The target is an L,D-transpeptidase from Lactobacillaceae, possibly a single domain of the full enzyme.

Target sequence: MTNQHEYFYKDGKLVLDSAVVTGKPGQDTPKGVDFVWNKTQNKTLTGKNDDGSNYASKASYWMPIDYTGVGLHDASWQPKFGGDWYKKHGSHGCVNNPVSFMAKLYAAVPLGTPVIVF

The site is built mostly from β-strands and their connecting loops. The starting binder, a 66-residue miniprotein, meets it with three helices and a C-terminal strand. All structures and binding effects described here come from computational models, and none has been measured.

Starting binder sequence: SEIEKFEELIKEMQNALADNEDEDEEELKKKFKEIKEKFKDVIGDDEDGFDEVVKSLKKKFALIIV

Predicted complex (target, then binder):
């Protein structure tokens, strides 16, 4: 995952795409095949930083893809997407999306959509 | 074939999601975990099999993250 880009295909055609921010080194977004198994609006994302401090981030749209807490969401706190930004400012594993893009993606993606992470 | 096994597992997950209006989030995670373990057995280290799965999924719908 060095391209930092997300693509939604439907009927063999590219429908939506955007630059994203994935997990930072040491907390990489897991590779493989997953599924959008739930969809929730207005989700507060919580966890612990490496130093033991807590974080809490509000997302307007949440689509979990695995059983470990990794999912797709908007990230209003991220000033940049794509490129090398993830190396220092990447997530704890989730895929951070631009807010306006995530709204479109959430509306377009059905439950059960396969998610392939390279 | 491995492709057929993989596609069958995807259908199993999609059917479980469609059929469970009252489904507990923990029950969904349990089903997902079981299906995910079966995926590991199918994919293994076979890059050719994985590429064919990706092509098949794009014909329906899929999110790709690179």
């Amino acid at each position: 995952m060095t391209n930092q880009h997300e693509y939604f295909y439907k009927d063999g055609k590219l429908v939506l795409d955007s630059a994203v921010v994935t997990g930072k080194p040491g907390q990489d977004t897991p590779k493989g095949v997953d599924f959008v198994w739930n969809k929730t609006q207005n989700k507060t994302l919580t966890g612990k930083n490496d130093d033991g401090s807590n974080y809490a981030s509000k997302a307007s749209y949440w689509m979990p893809i695995d059983y470990t807490g990794v999912g797709l969401h908007d990230a209003s706190w991220q000033p940049k997407f794509g490129g090398d930004w993830y190396k220092k400012h990447g997530s704890h594993g989730c895929v951070n999306n631009p807010v306006s893009f995530m709204a479109k993606l959430y509306a377009a993606v059905p439950l059960g959509t396969p998610v392939i992470v390279f | 074939s491995e492709i057929e096994k993989f596609e069958e597992l995807i259908k199993e997950m999609q059917n479980a999601l469609a059929d469970n209006e009252d489904e507990d989030e923990e029950e969904l995670k349990k089903k997902f975990k079981e299906i995910k373990e079966k995926f590991k057995d199918v994919i293994g280290d076979d890059e050719d099999g994985f590429d064919e799965v990706v092509k098949s999924l794009k014909k329906k719908f899929a999110l790709i993250i690179v």

The binder's strand, residues 61–66, makes backbone hydrogen bonds with target residues 4–9 on one side and 114–118 on the other. Its first two helices cover target Val33, Asp34, Phe35, Trp37 and Tyr67, while the third lies against target Pro114, Ile116 and Phe118. Mutations are always in the binder. Each variant is made from, and compared with, the working design, meaning the best so far.

Glu37Asp with Ile65Met is predicted to leave binding about the same, and the starting binder remains the working design. Binder position 37, in helix 2, has no stable target contact in either form. In the strand, Met65 keeps the backbone bonds and side-chain contacts of the isoleucine and also reaches target Leu72 and Val115. There appears to be room for a longer nonpolar side chain, but no evident reward.

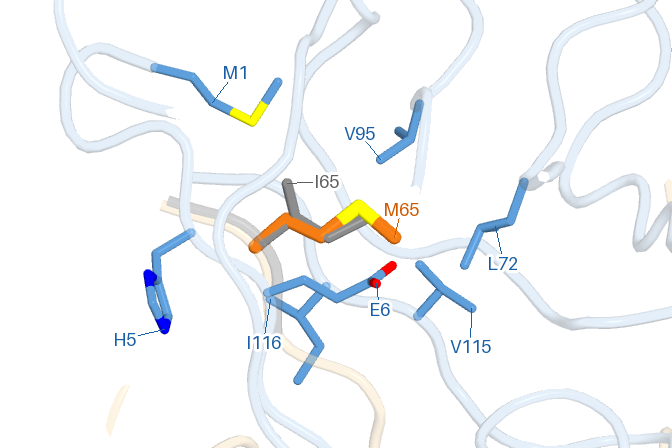
Ile65Met near target Glu6, Leu72, Val95 and Val115, with the old side chain in gray, the new one in orange and target residues in blue. Here and below, any dashes link polar atoms that lie close in one sampled model; a bond that most other predictions lack is treated as absent in the text.

The combination of Lys33Arg and Phe50Leu is predicted to be harmless but brings no gain, and is not kept. Arg33 lies against target Tyr67, as the lysine does. In helix 3, the smaller Leu50 holds on to target Phe118 but loses Val33 and Ile116, suggesting that the full reach of the aromatic ring is dispensable.

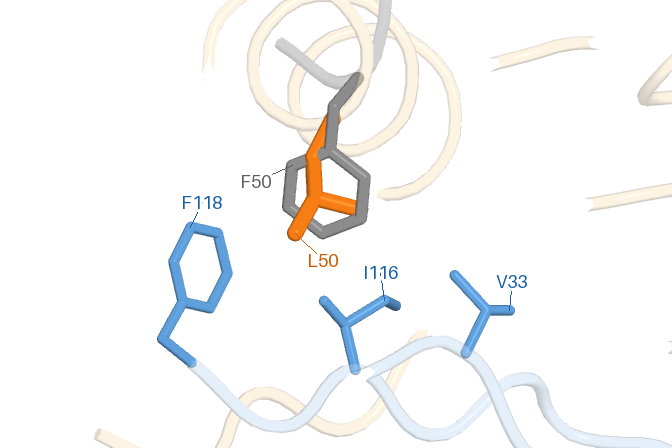
Phe50Leu with target Val33, Ile116 and Phe118.

Phe6Ile and Gln14Thr, both in helix 1, score about level with the working design, which stays unchanged. Ile6 gives up the phenylalanine's contact with target Val33, although binder Phe39 now touches that residue. Thr14 loses the glutamine's hydrogen bond to the backbone of target Gly112 and only grazes the loop there. Neither original interaction seems essential.

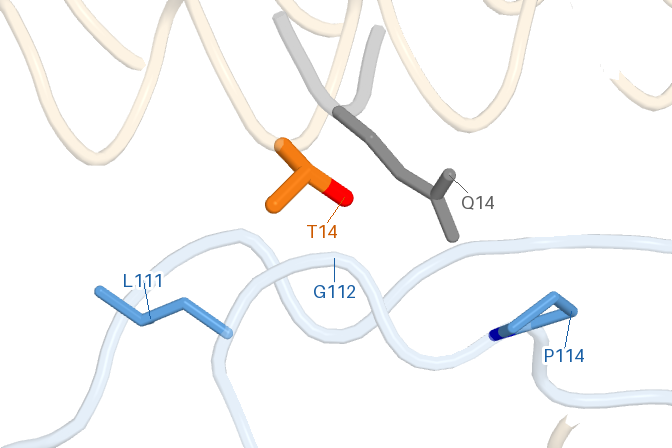
Gln14Thr with target Leu111, Gly112 and Pro114.

Gln14Ser together with Leu63Glu is predicted to weaken binding greatly and is discarded. The variant has no reliable modelled pose, so its contacts cannot be read. Since shortening residue 14 to threonine is tolerated, suspicion falls on Glu63. The leucine it replaces sits among target Phe8, Leu105, Val109 and Val115, where a carboxylate would shed water with little compensation.

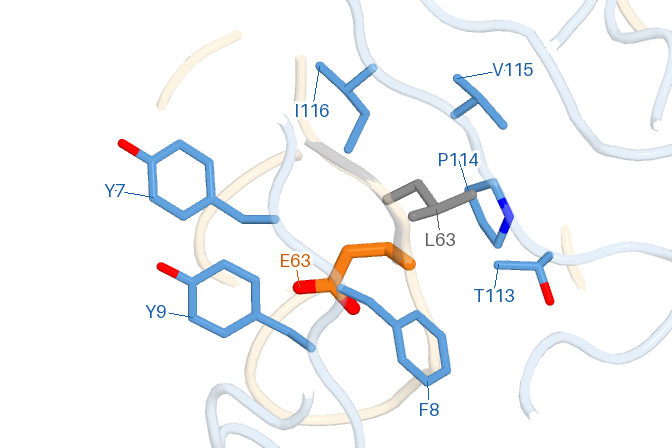
Leu63Glu with target Phe8, Pro114, Val115 and Ile116.

Leu17Gly and Lys33Trp are predicted to be tolerated, without an advantage that would carry them forward. Removing the leucine from helix 1 ends its contact with target Trp37, while binder Met13 gains one with target Gly112. Trp33 rests on target Tyr67 just as lysine and arginine do, so this contact seems to accept quite different large side chains.

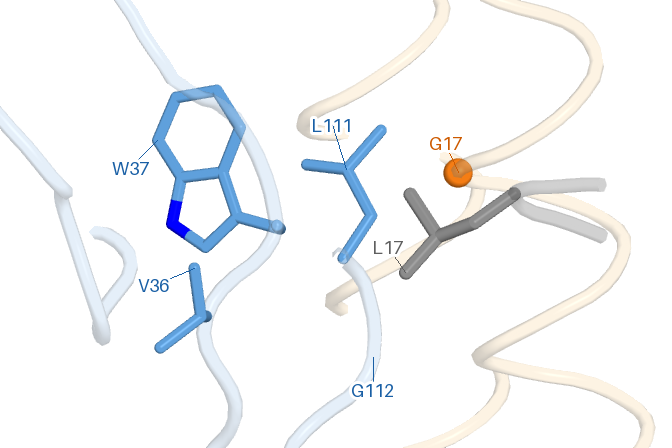
Leu17Gly with target Trp37, Leu111 and Gly112.

The variant carrying Lys36Ala and Leu57Ile scores below the working design and is dropped. Its pose is too uncertain to interpret. Alanine cannot form the salt bridge that binder Lys36 makes with target Asp34, and a β-branched isoleucine may fit less well in helix 3, where Leu57 meets target Pro114 and Ile116. Either change could be responsible.

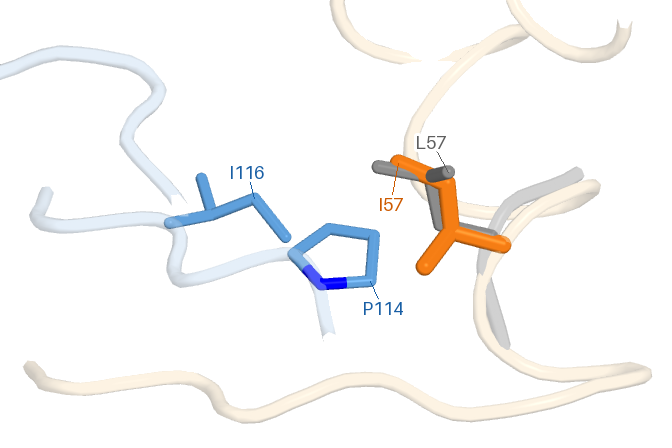
Leu57Ile with target Pro114 and Ile116.

Phe32His with Lys36Arg is predicted to strengthen binding, and this variant becomes the working design. In helix 2, His32 preserves most of the phenylalanine's packing and adds hydrogen bonds to target Asp34, Trp37 and the backbone of Val33. Arg36 keeps the salt bridge to target Asp34, forms another with Asp66 and hydrogen-bonds to Tyr67. This patch mixes aromatic rings with acids, which plausibly suits a polar ring and a broad guanidinium group, although their separate contributions are unresolved.

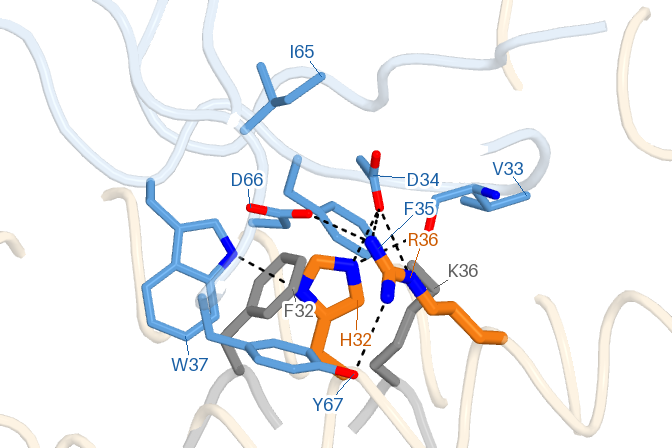
Phe32His and Lys36Arg with target Val33, Asp34, Trp37, Asp66 and Tyr67.

Introducing Lys29Leu and Lys33Gln into helix 2 is predicted to be harmful, so both lysines stay. The new residues still touch target Tyr67, and Leu29 adds Trp37, but binder Ile10 and Gln14 lose target Phe35. Removing two positive charges near target Asp34 and Asp66 may cost more than the added packing returns.

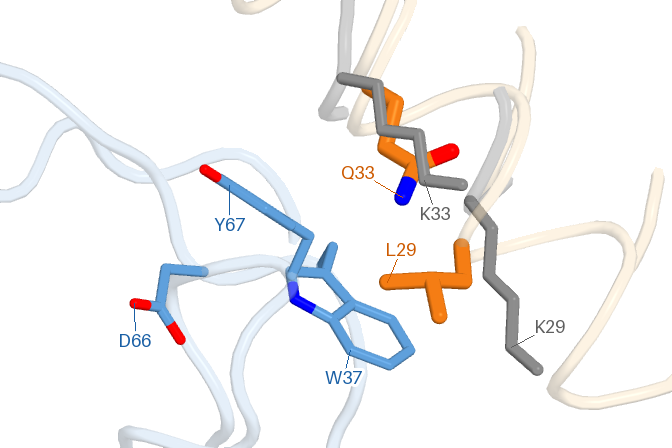
Lys29Leu and Lys33Gln with target Trp37, Asp66 and Tyr67, the old binder being superimposed on the new pose.

Leu17Lys paired with Phe50Tyr is predicted to weaken binding and is set aside. In the working design, Leu17 touches target Phe35, Trp37 and Gly112. Lys17 retains only Trp37, adding a hydrogen bond to its backbone, while Tyr50 contacts target Phe118 as before. Because glycine is tolerated at 17 in the starting binder, lost packing alone is a doubtful explanation, and the new charge or the tyrosine hydroxyl may be poorly accommodated.

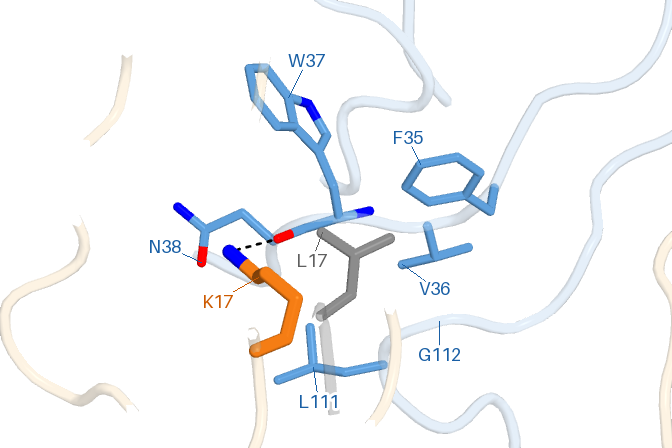
Leu17Lys with target Phe35, Trp37, Leu111 and Gly112.

With Leu28Glu and Lys29Gly, the binder scores far below the working design, and neither is adopted. Position 28 loses target Trp37 and position 29 loses Tyr67, while helix 1 also gives up contacts with target Phe35 and Trp37. An acid in place of leucine, next to a helix-destabilizing glycine, may loosen the way both helices sit on this aromatic surface.

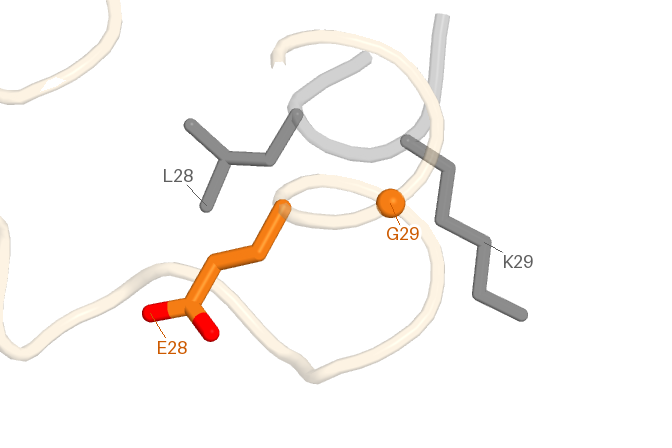
Lys29Gly and Leu28Glu, with the old binder superimposed on the new pose and no target residue near enough to draw.

Ile35Thr and Lys60Gly are together predicted to be damaging, leaving the working design as it is. The smaller, more polar Thr35 in helix 2 no longer reaches target Phe35, and binder Ile10 and Gln14 lose that ring too. Gly60 maintains backbone bonding to target Asp11 but removes a positive charge beside it. Poorer coverage of target Phe35 is a plausible cause, though it is not isolated.

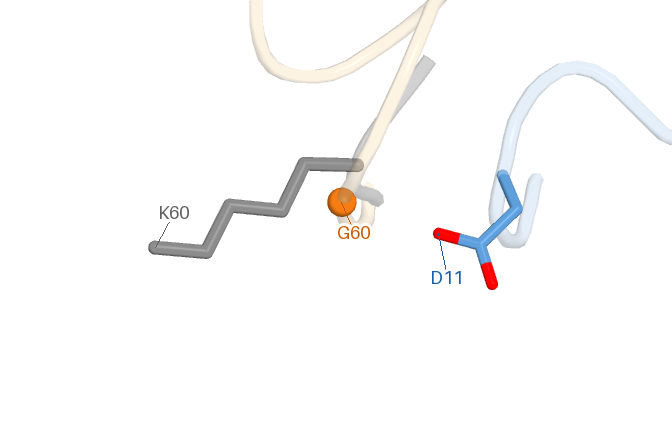
Lys60Gly with target Asp11.

For Glu25Arg with Leu57Met, predicted binding is essentially unchanged, and the pair is not retained. Arg25 in helix 2 settles against target Trp37, which the glutamate only brushes. Met57 keeps target Ile116 and exchanges Pro114 for Val33. A flexible nonpolar side chain thus seems an adequate substitute for leucine here.

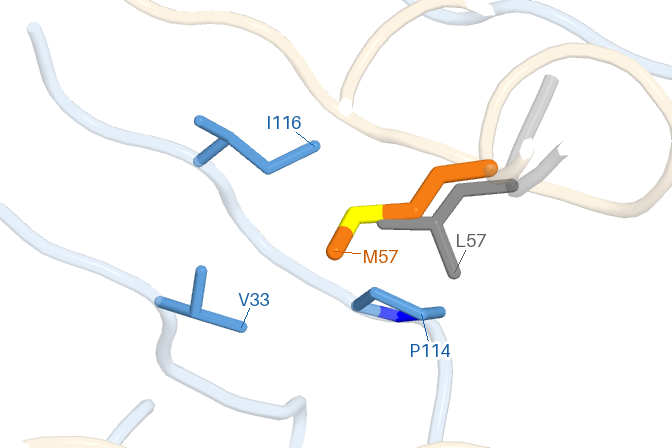
Leu57Met with target Val33, Pro114 and Ile116.

Leu17Ala combined with Phe39Tyr is predicted to be strongly damaging and is rejected. Ala17 touches target Leu111 in place of Phe35, Trp37 and Gly112. Tyr39 in helix 2 keeps target Val33 but loses Gly32, and binder His32 loses its hydrogen bond to the Val33 backbone. Given the earlier tolerance of Gly17, the tyrosine may be disturbing helix 2, although Leu17 could also matter more in the present working design.

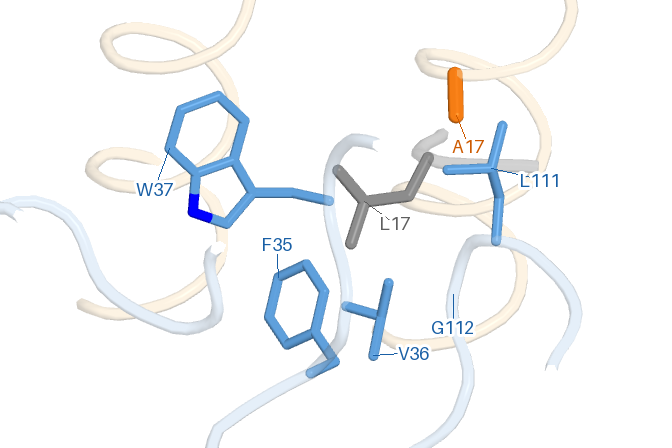
Leu17Ala with target Phe35, Trp37, Leu111 and Gly112.

Leu63Ile and Val66Gln, both in the strand, are predicted to strengthen binding greatly, and the variant becomes the working design. Ile63 keeps its backbone bonds and its packing against target Leu105, Val109 and Val115, trading Phe8 for Thr113. Gln66 loses target Tyr7 but extends the backbone pairing to Asn3. Isoleucine's preference for β-strands and better pairing at the terminus may both help, and neither mutation is tested alone.

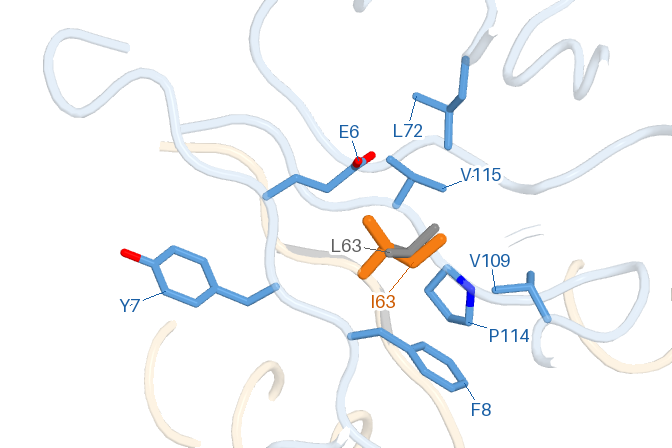
Leu63Ile with target Glu6, Phe8, Val109 and Val115.

Ala62Asp with Gln66Glu scores far below the new working design and is not taken further. Asp62 remains paired with target Tyr9 and gains contacts with Phe8, Thr113 and Pro114, whereas Glu66 loses the backbone bond to target Asn3. The added contacts may simply place a charge in largely nonpolar surroundings, and aspartate is also a poor strand former.

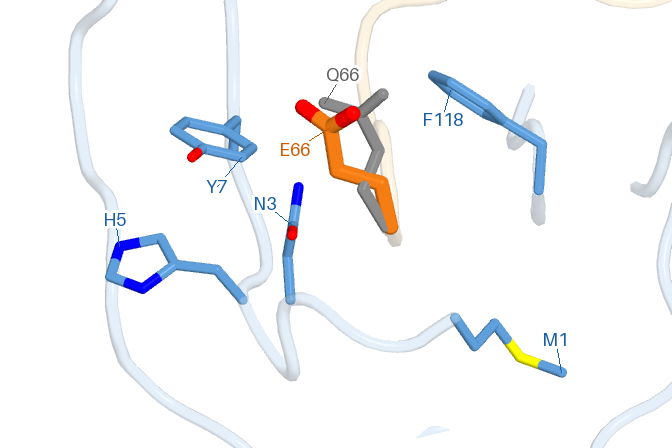
Gln66Glu with target Asn3, His5, Tyr7 and Phe118.

The pairing of Ala18Glu and Ala62Glu is predicted to weaken binding sharply, and both alanines are kept. Residue 18 in helix 1 hardly meets the target in either form, and Glu62 preserves the backbone bond to target Tyr9. Binder Ile10, Phe39 and Leu57 lose some packing, but the contacts do not explain so large a decline. An acid at 62 is shared with the preceding variant, making it the likelier cause.

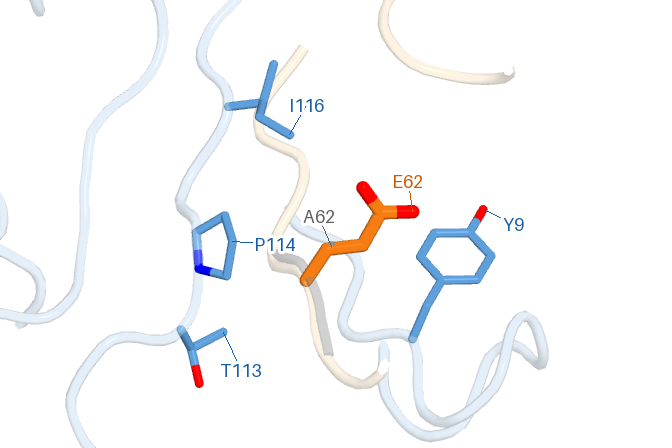
Ala62Glu with target Tyr9, Thr113, Pro114 and Ile116.

His32Val and Phe61Tyr are predicted to be harmful in combination, so the working design stands. Val32 forms none of the histidine's hydrogen bonds and touches only target Trp37 and Asp66. Tyr61 keeps the phenylalanine's contacts with target Phe8, Lys10, Pro110 and Thr113 and adds Pro114. The loss therefore probably arises at position 32, consistent with a role for the polar ring.

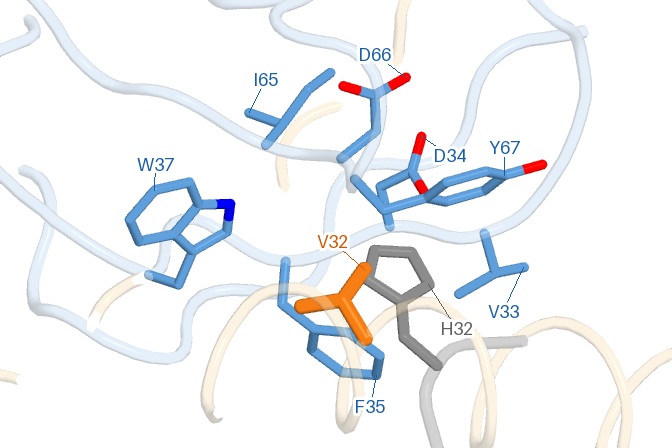
His32Val with target Val33, Asp34, Phe35, Trp37 and Tyr67.

Lys29His together with Lys58Glu is predicted to be very damaging and is not adopted. His29 keeps target Tyr67 and adds Trp37, while Glu58 in helix 3 preserves the packing on target Tyr9 and the backbone bond to Gly12. These contacts offer little explanation. Electrostatics might, since the binder loses two positive charges and gains an acid near the loop carrying target Asp11.

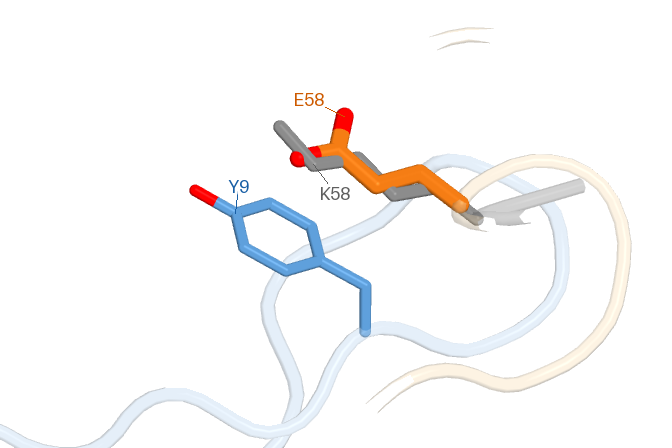
Lys58Glu with target Tyr9.

The best design overall carries Phe32His, Lys36Arg, Leu63Ile and Val66Gln. It scores far above the starting binder, and its interface is modelled with confidence.

Final binder sequence: SEIEKFEELIKEMQNALADNEDEDEEELKKKHKEIREKFKDVIGDDEDGFDEVVKSLKKKFAIIIQ

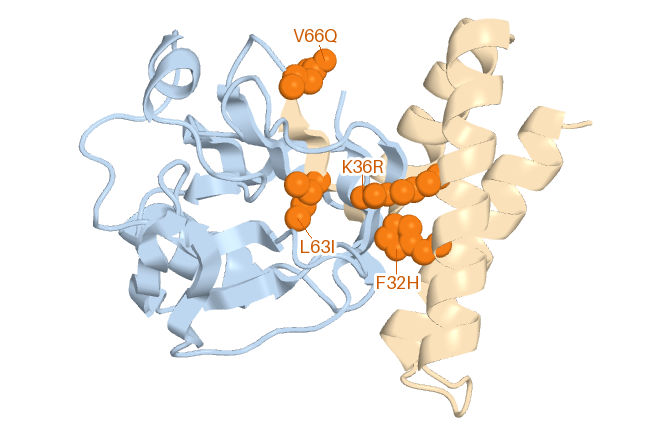
The final complex, with the target in pale blue, the binder in pale orange and side chains that differ from the start as orange spheres.

For this target, the predictions favor a binder strand that pairs along both edges and fills the nonpolar surface around target Leu105, Val109 and Val115. The preferred strand has an aromatic residue at 61, alanine at 62, isoleucine at 63, nonpolar residues at 64 and 65, and glutamine at 66. On helix 2, they favor histidine at 32 and arginine at 36, which hydrogen-bond and form salt bridges around target Asp34, Trp37 and Asp66. Nonpolar binder residues at 28, 35 and 39 cover the target surface from Gly32 to Trp37, while binder positions 33, 50 and 57 accept some substitution.

The predictions disfavor acids at binder positions 62 and 63, and possibly at 28, 58 and 66. Every variant that replaces binder Lys29 or removes the positive charge at 36, 58 or 60 also scores lower. Because the mutations come in pairs, these preferences remain inferences, and additional contacts alone do not reliably improve predicted binding.